Target, a nuclear transport factor 2 family protein from Alkalibacillus: MNIVCEESCGNAPRKALLRDFSIALTSGDVDAFQDLAVDDLEWQYVGGDKIVGLDQLRHTIQSKGEDNIQELRLENIITHGKTAAVDGVIHYENETYMFCDVYEFNRADKNGKVTKVKSYLIPVPS

Starting design, a 66-residue minibinder: SRNERALRRLQAELRALLAEAPANPGGSSRAAHDRARAIVRRFQREHPGVPDQDAKHLLGIYKRLL

The two are predicted to dock like this:
Amino acid sequence: MNIVCEESCGNAPRKALLRDFSIALTSGDVDAFQDLAVDDLEWQYVGGDKIVGLDQLRHTIQSKGEDNIQELRLENIITHGKTAAVDGVIHYENETYMFCDVYEFNRADKNGKVTKVKSYLIPVPS
Amino acid sequence: SRNERALRRLQAELRALLAEAPANPGGSSRAAHDRARAIVRRFQREHPGVPDQDAKHLLGIYKRLL
């Protein structure tokens, strides 16, 4: 998997956390993200399912292999208080998606953990 | 509508695929992704009146979960 981070790629502690979280989730690296989120994390895929609990998320994504993803591109990482957004592009072998993940934290400081994620996906021409 | 019912059936099929995927499936999500894509391609052939974008949207959601 090729990783591209265009602007603000980790130029602040929370942006670096969001970059690392996005990479870990995309590559299925469960150990890398489990200390970054609360146990009762909620992950909502808009138009799809909601995953409740870090254990359930870990169980679900442990089956992911990164050899099916050609590139993860992180375009913008925006933070404000307890909220943040990461948008970008996922290039699979046969499909391309643009995404926006909206994050909520339990604290505004660098010790905060992710409590909720809302994911938007749009298929785009490859 | 007819399209909404068809898309709900597609989503149910993709959700069933997600439920079949074990925590440690032979080390490859490629096989699961190929199955999801095959399900969606068959759906698109069977339901040409449903916009391709709607089926591809569901494919993308479940590929991020598989």
């Amino acid at each position: 998997m090729n990783i591209v981070c265009e602007e603000s790629c980790g130029n602040a502690p929370r942006k670096a956390l969001l970059r690392d979280f996005s990479i870990a989730l995309t590559s299925g690296d469960v150990d890398a993200f489990q200390d970054l989120a609360v146990d009762d994390l909620e992950w909502q895929y808009v138009g799809g399912d909601k995953i409740v609990g870090l254990d359930q998320l870990r169980h679900t994504i442990q089956s992911k292999g990164e050899d099916n993803i050609q590139e993860l591109r992180l375009e913008n990482i925006i933070t404000h208080g307890k909220t943040a957004a990461v948008d970008g592009v996922i290039h699979y072998e046969n499909e391309t998606y643009m995404f926006c993940d909206v994050y909520e934290f339990n604290r505004a400081d660098k010790n905060g953990k992710v409590t909720k994620v809302k994911s938007y996906l749009i298929p785009v021409p490859s | 509508s007819r399209n909404e019912r068809a898309l709900r059936r597609l989503q149910a099929e993709l959700r069933a695929l997600l439920a079949e995927a074990p925590a440690n499936p032979g080390g490859s999500s490629r096989a699961a992704h190929d199955r999801a894509r095959a399900i969606v391609r068959r759906f698109q052939r069977e339901h040409p009146g449903v916009p391709d974008q709607d089926a591809k949207h569901l494919l993308g959601i479940y590929k991020r979960l598989l």

The site spans target strands bearing Tyr45, Asp49, Tyr97, Asp101 and Leu121, a helix bearing His59 and Thr60, and loops around Lys64 and Glu95. The binder meets it with three helices, chiefly the third. All structures and binding effects here are computed, and none has been measured. Each mutant is compared with the parent sequence, meaning the best design so far.

Mutant K56M is classified as affinity-enhancing in the prediction. In the third helix, Lys56 lies against target Pro123 and hydrogen-bonds through its backbone to target Tyr97. Methionine keeps both contacts and also reaches target Glu95, while binder Arg30 settles against target Asn68. A flexible, uncharged chain may suit the nonpolar proline ring better than lysine does. K56M enters the parent sequence.

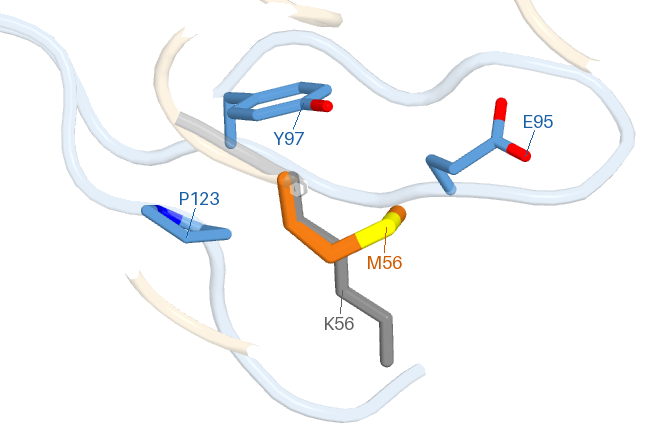
K56M beside target Glu95, Tyr97 and Pro123, with the old side chain gray, the new one orange and target residues blue. Each close-up shows one of several predicted models, with close polar atoms joined by dashes; a bond that most other predictions lack is treated as absent in the text.

The binder is next changed by R37L/L66Q, and the predicted result is impaired binding. Arg37, in the second helix, touches target Asn94 and forms a salt bridge with Glu95, while terminal Leu66 only grazes target Lys64. The mutant cannot be placed reliably. Losing the bridge is a plausible cause, though the two replacements are not separated.

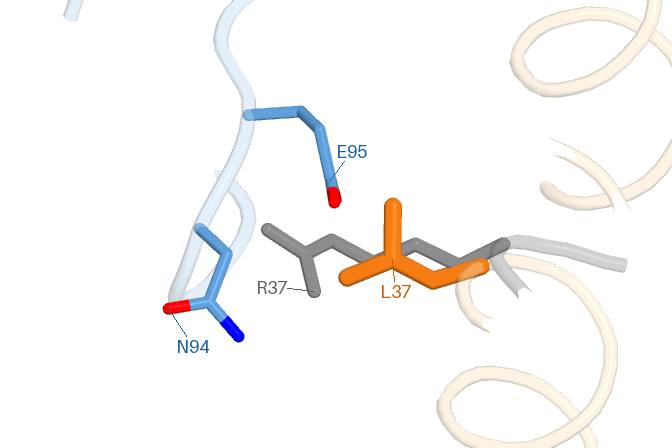
R37L with target Asn94 and Glu95.

Against the target, S28K/R64Y makes for a much worse predicted binder. Loop residue Ser28 has no lasting contact, but Arg64 lies along target Tyr45, Ile90 and Leu121 and pairs with Asp101. The mutant's position is uncertain. I suspect the tyrosine, which lacks arginine's charge and flexibility, although Lys28 may contribute.

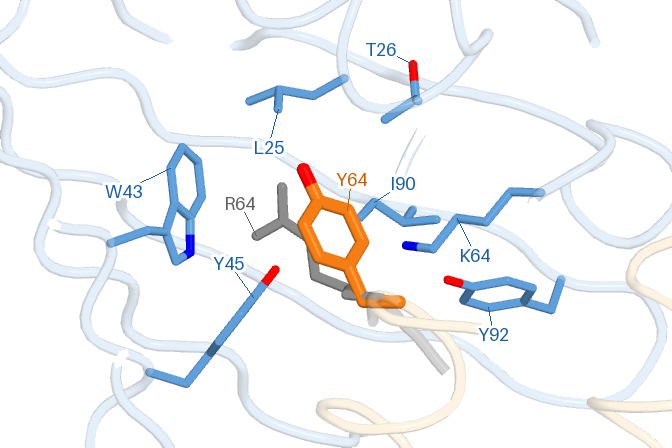
R64Y among target residues including Tyr45, Lys64, Ile90 and Tyr92.

As I read the prediction, L65T is a non-event for binding. Leu65, at the end of the third helix, rests on target Tyr45 and Ile51, and the smaller threonine keeps only Tyr45. Binder Tyr62 also loses its close fit against target Asp49. Those lost contacts appear dispensable, but with no gain, leucine stays.

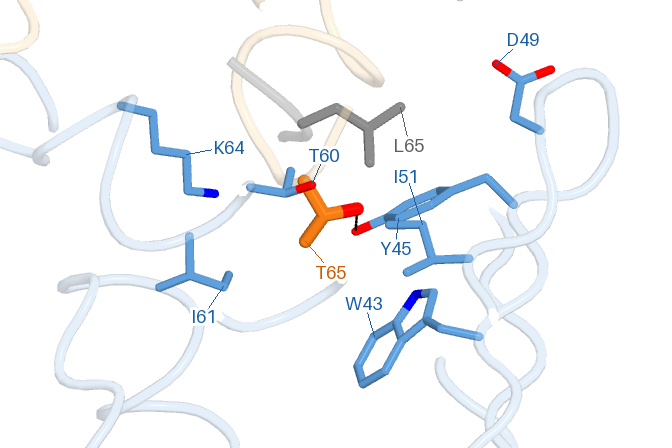
L65T near target Tyr45, Asp49 and Ile51.

Mutant Y62S/L66Q is predicted to be strongly affinity-reducing, and it has no dependable binding geometry. Tyr62, in the third helix, hydrogen-bonds to target Asp49, which serine is probably too short to reach. L66Q also appeared in an earlier, milder loss, so suspicion falls on Y62S, without proof.

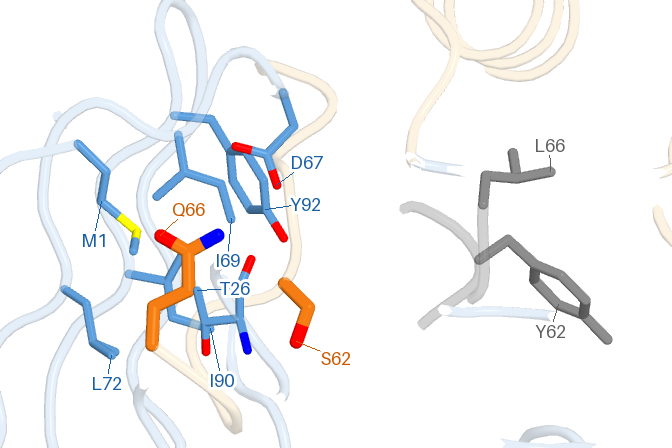
Y62S/L66Q laid onto the parent's pose, with target residues including Asp67, Ile69, Ile90 and Tyr92.

With M56Q/L65R, what follows for modelled binding is impairment. Gln56 keeps the target's Tyr97 and Pro123 but gives up Glu95. Arg65 retains target Tyr45 and Ile51, adds Thr60 and forms a salt bridge with Asp49. Elsewhere, binder Gln53 gains target Pro123, while Arg30 and Tyr62 fit less closely against target Asn68 and Asp49. Polar groups may be costly beside these greasy surfaces, and a new salt bridge evidently does not guarantee a better design.

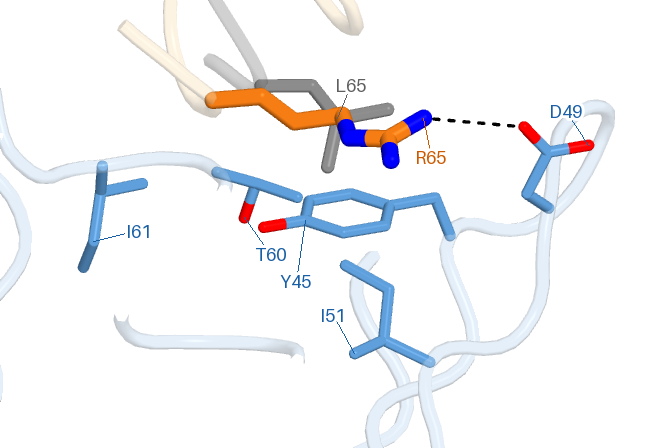
L65R with target Tyr45, Asp49, Ile51, Thr60 and Ile61.

Q11L makes for a far worse binder in the model, with no trustworthy placement. Gln11, in the first helix, only brushes target Gly47, Gly48 and Asp49. Leucine may be a poor neighbor for exposed backbone and an acid, but such faint contacts do not explain so large a loss.

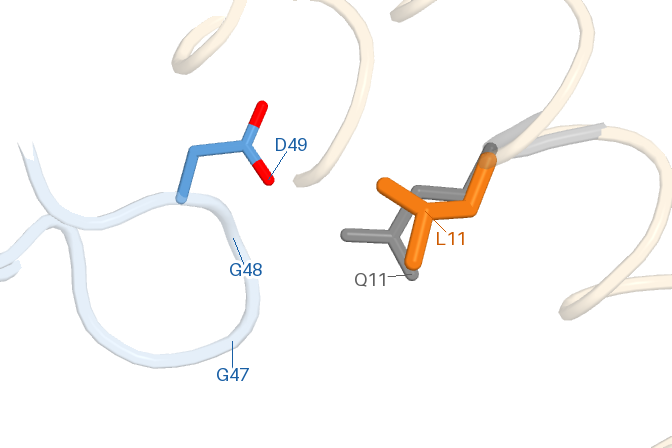
Q11L laid onto the parent's pose, near target Gly47, Gly48 and Asp49.

I read G60F/L66M as a large predicted loss for binding. Gly60 brings the third helix close enough to target Tyr97 for a backbone hydrogen bond, whereas Leu66 hardly meets the target. The mutant finds no convincing fit. A phenyl ring probably crowds that close approach, though Met66 cannot be cleared.

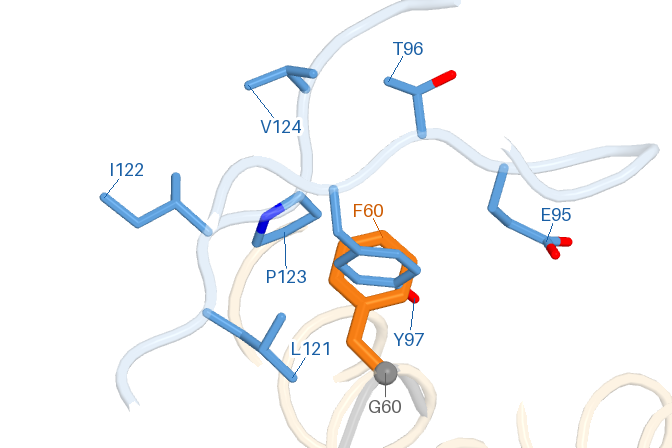
G60F laid onto the parent's pose, near target Tyr97, Leu121 and Pro123.

Mutant G60V/I61V is computed to be strongly affinity-reducing, again without a reliable pose. Valine adds branched bulk where Gly60 approaches target Tyr97, and it shortens Ile61, which covers target Tyr45, Gly47 and Gly48. Either could hurt, but both mutants that fill position 60 fare badly, consistent with a lack of room there.

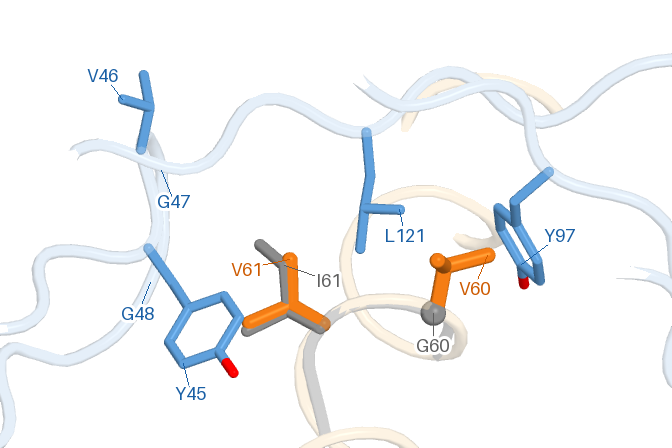
G60V/I61V laid onto the parent's pose, with target Tyr45, Gly47, Gly48 and Tyr97.

The binder is changed by R15I, and severe impairment is predicted. Arg15 reaches from the first helix to form a salt bridge with target Asp49. Isoleucine offers neither the length nor the charge, and the mutant's placement becomes uncertain. This single replacement suggests that the bridge helps anchor the binder.

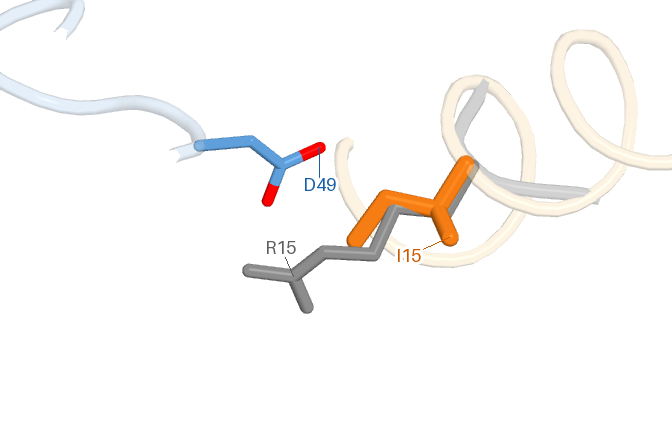
R15I laid onto the parent's pose, beside target Asp49.

Against the target, R30Q is expected to make a worse binder. Arg30, in the second helix, touches target Asn68 and pairs with Glu93, and neutral glutamine keeps only Asn68. Binder Leu18 and Leu65 gain target Thr60, while Ile61 and Tyr62 lose close contact with target Gly48 and Asp49. The missing charge pair is the simplest explanation.

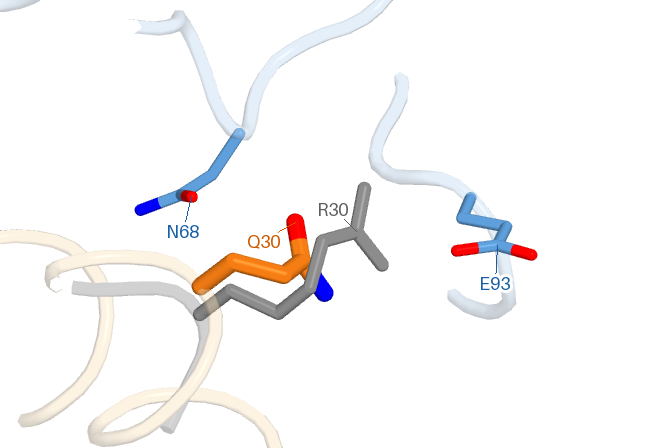
R30Q with target Asn68 and Glu93.

The way I see the model, M56L/H57L is a heavy loss for binding. Met56 spans target Glu95 and Pro123, while His57 leans on target Leu121 and hydrogen-bonds to the backbone of Val46. No clear pose emerges for the mutant. Leucine cannot make histidine's side-chain hydrogen bond, and its branching may fit poorly at 56, so the blame could lie with either.

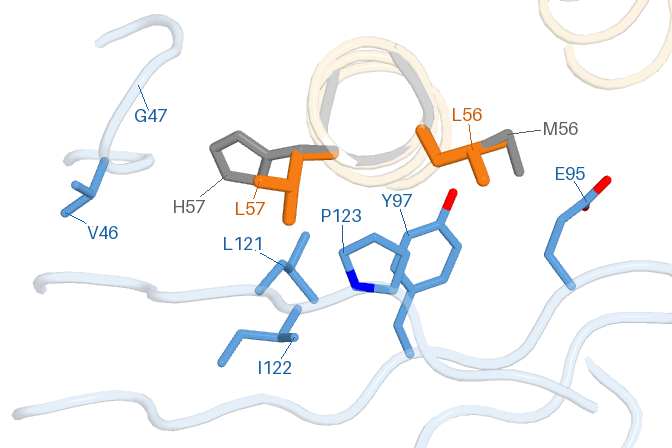
M56L/H57L laid onto the parent's pose, with target Val46, Glu95, Leu121 and Pro123.

Mutant R64E is classed as strongly affinity-reducing by prediction, and it cannot be positioned with confidence. Glutamate puts a negative charge where arginine paired with target Asp101, and offers less chain to lay against target Ile90 and Leu121. Together with the tyrosine mutant, this points to a need for a long, positive side chain.

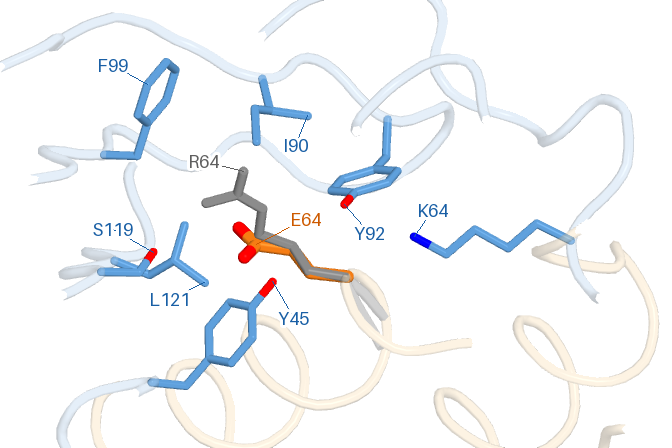
R64E laid onto the parent's pose, among target Tyr45, Ile90, Phe99 and Leu121.

After R37K, what follows in the prediction is severe impairment. Lysine preserves the charge that Arg37 presents to target Glu95, yet the mutant has no settled pose. Arginine's extra reach and broad hydrogen-bonding tip may matter, which would also fit the leucine result. The contacts do not explain why this conservative change costs more than R37L/L66Q.

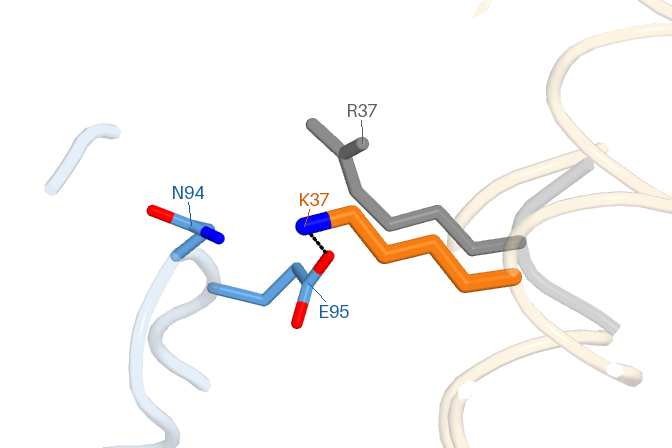
R37K with target Asn94 and Glu95.

P22T/V50A makes for a better predicted binder. At the end of the first helix, threonine rests on target His59 just as proline did, and loop position 50 has no lasting target contact either way. Binder Leu18 now meets target Thr60. Removing proline may let the helix settle differently, but neither replacement can be credited alone. Both join the parent sequence.

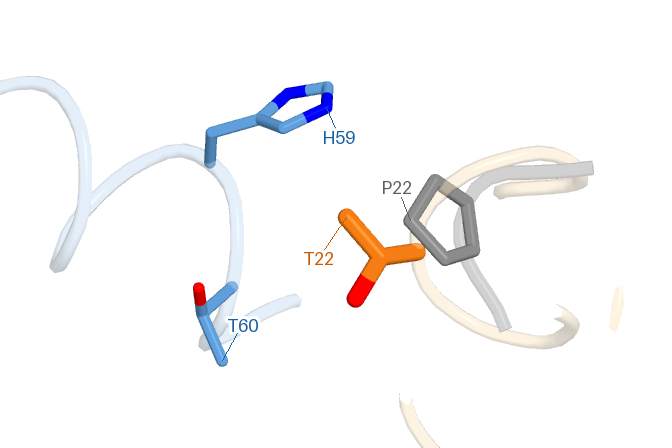
P22T beside target His59 and Thr60.

To my eye, A55V/K63L is a large predicted gain for binding. Both sit in the third helix, where position 55 stays clear of the target. Lys63 touched target Tyr92 and formed a salt bridge with Glu95, while leucine lies against both without the bridge. Binder Arg37 shifts from target Asn94 to fit more closely against Glu95, and Leu66 gains a backbone hydrogen bond to target Lys64. Binder Met56 and Arg64 lose contact with target Glu95 and Tyr45, respectively. Leucine may suit the aromatic ring while Arg37 satisfies the acid, though Val55 could also help by steadying the helix. Both replacements are kept.

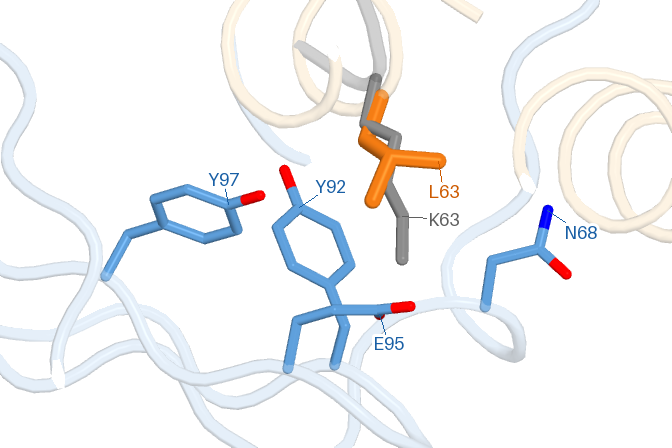
K63L with target Asn68, Tyr92, Glu95 and Tyr97.

Mutant A21V is predicted to be affinity-neutral. Alanine and valine alike only skim target Ser63, so the added bulk finds little to cover. Binder Leu66 loses its backbone bond to target Lys64 at no clear cost, and the parent sequence stays as it is.

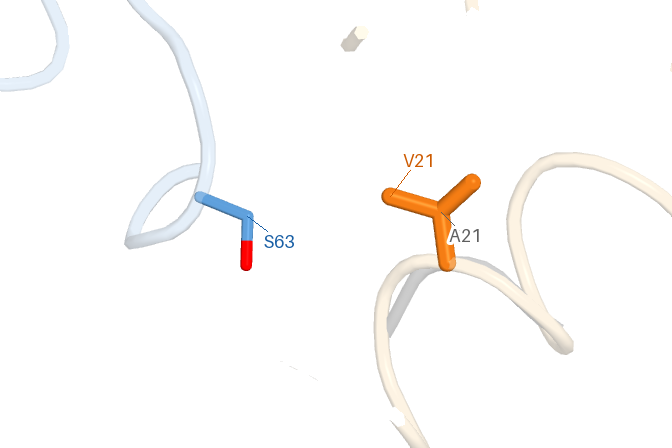
A21V near target Ser63.

The best design overall carries P22T/V50A/A55V/K56M/K63L. It has a confidently modelled interface and is predicted to bind far better than the start: SRNERALRRLQAELRALLAEATANPGGSSRAAHDRARAIVRRFQREHPGAPDQDVMHLLGIYLRLL

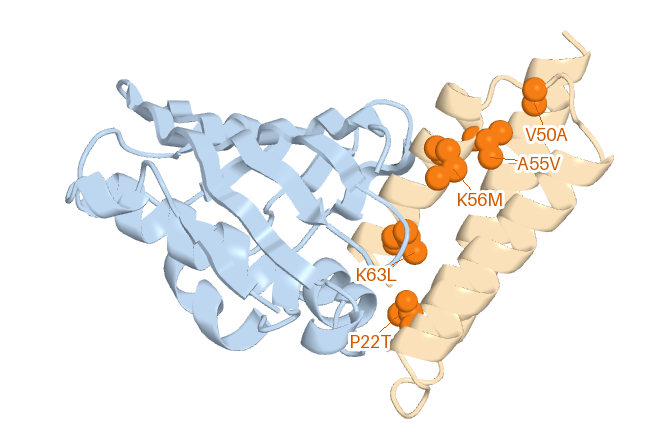
The final complex, with the target pale blue, the binder pale orange and side chains that differ from the start as orange spheres.

For this target, the predictions favor arginines facing its acids: binder Arg15 at Asp49, Arg30 at Glu93, Arg37 at Glu95 and Arg64 at Asp101. Each is supported by a single replacement that fares worse, including even lysine at 37. Along the third helix they favor nonpolar side chains, with Met56 against target Pro123 and, on evidence from a paired change, Leu63 against target Tyr92. Paired changes also argue for keeping tiny Gly60 beside target Tyr97, Ile61 over Tyr45, and the hydrogen-bonding His57 and Tyr62 at the target's Val46 backbone and Asp49.

Binder positions 21 and 65 tolerate the modest changes to valine and threonine, respectively. The predictions disfavor removing the anchoring arginines, adding bulk at 60 and swapping polar Gln11 for leucine. They also caution against designing by salt bridges alone, since one mutant gains a bridge and fares worse, while the largest improvement gives one up.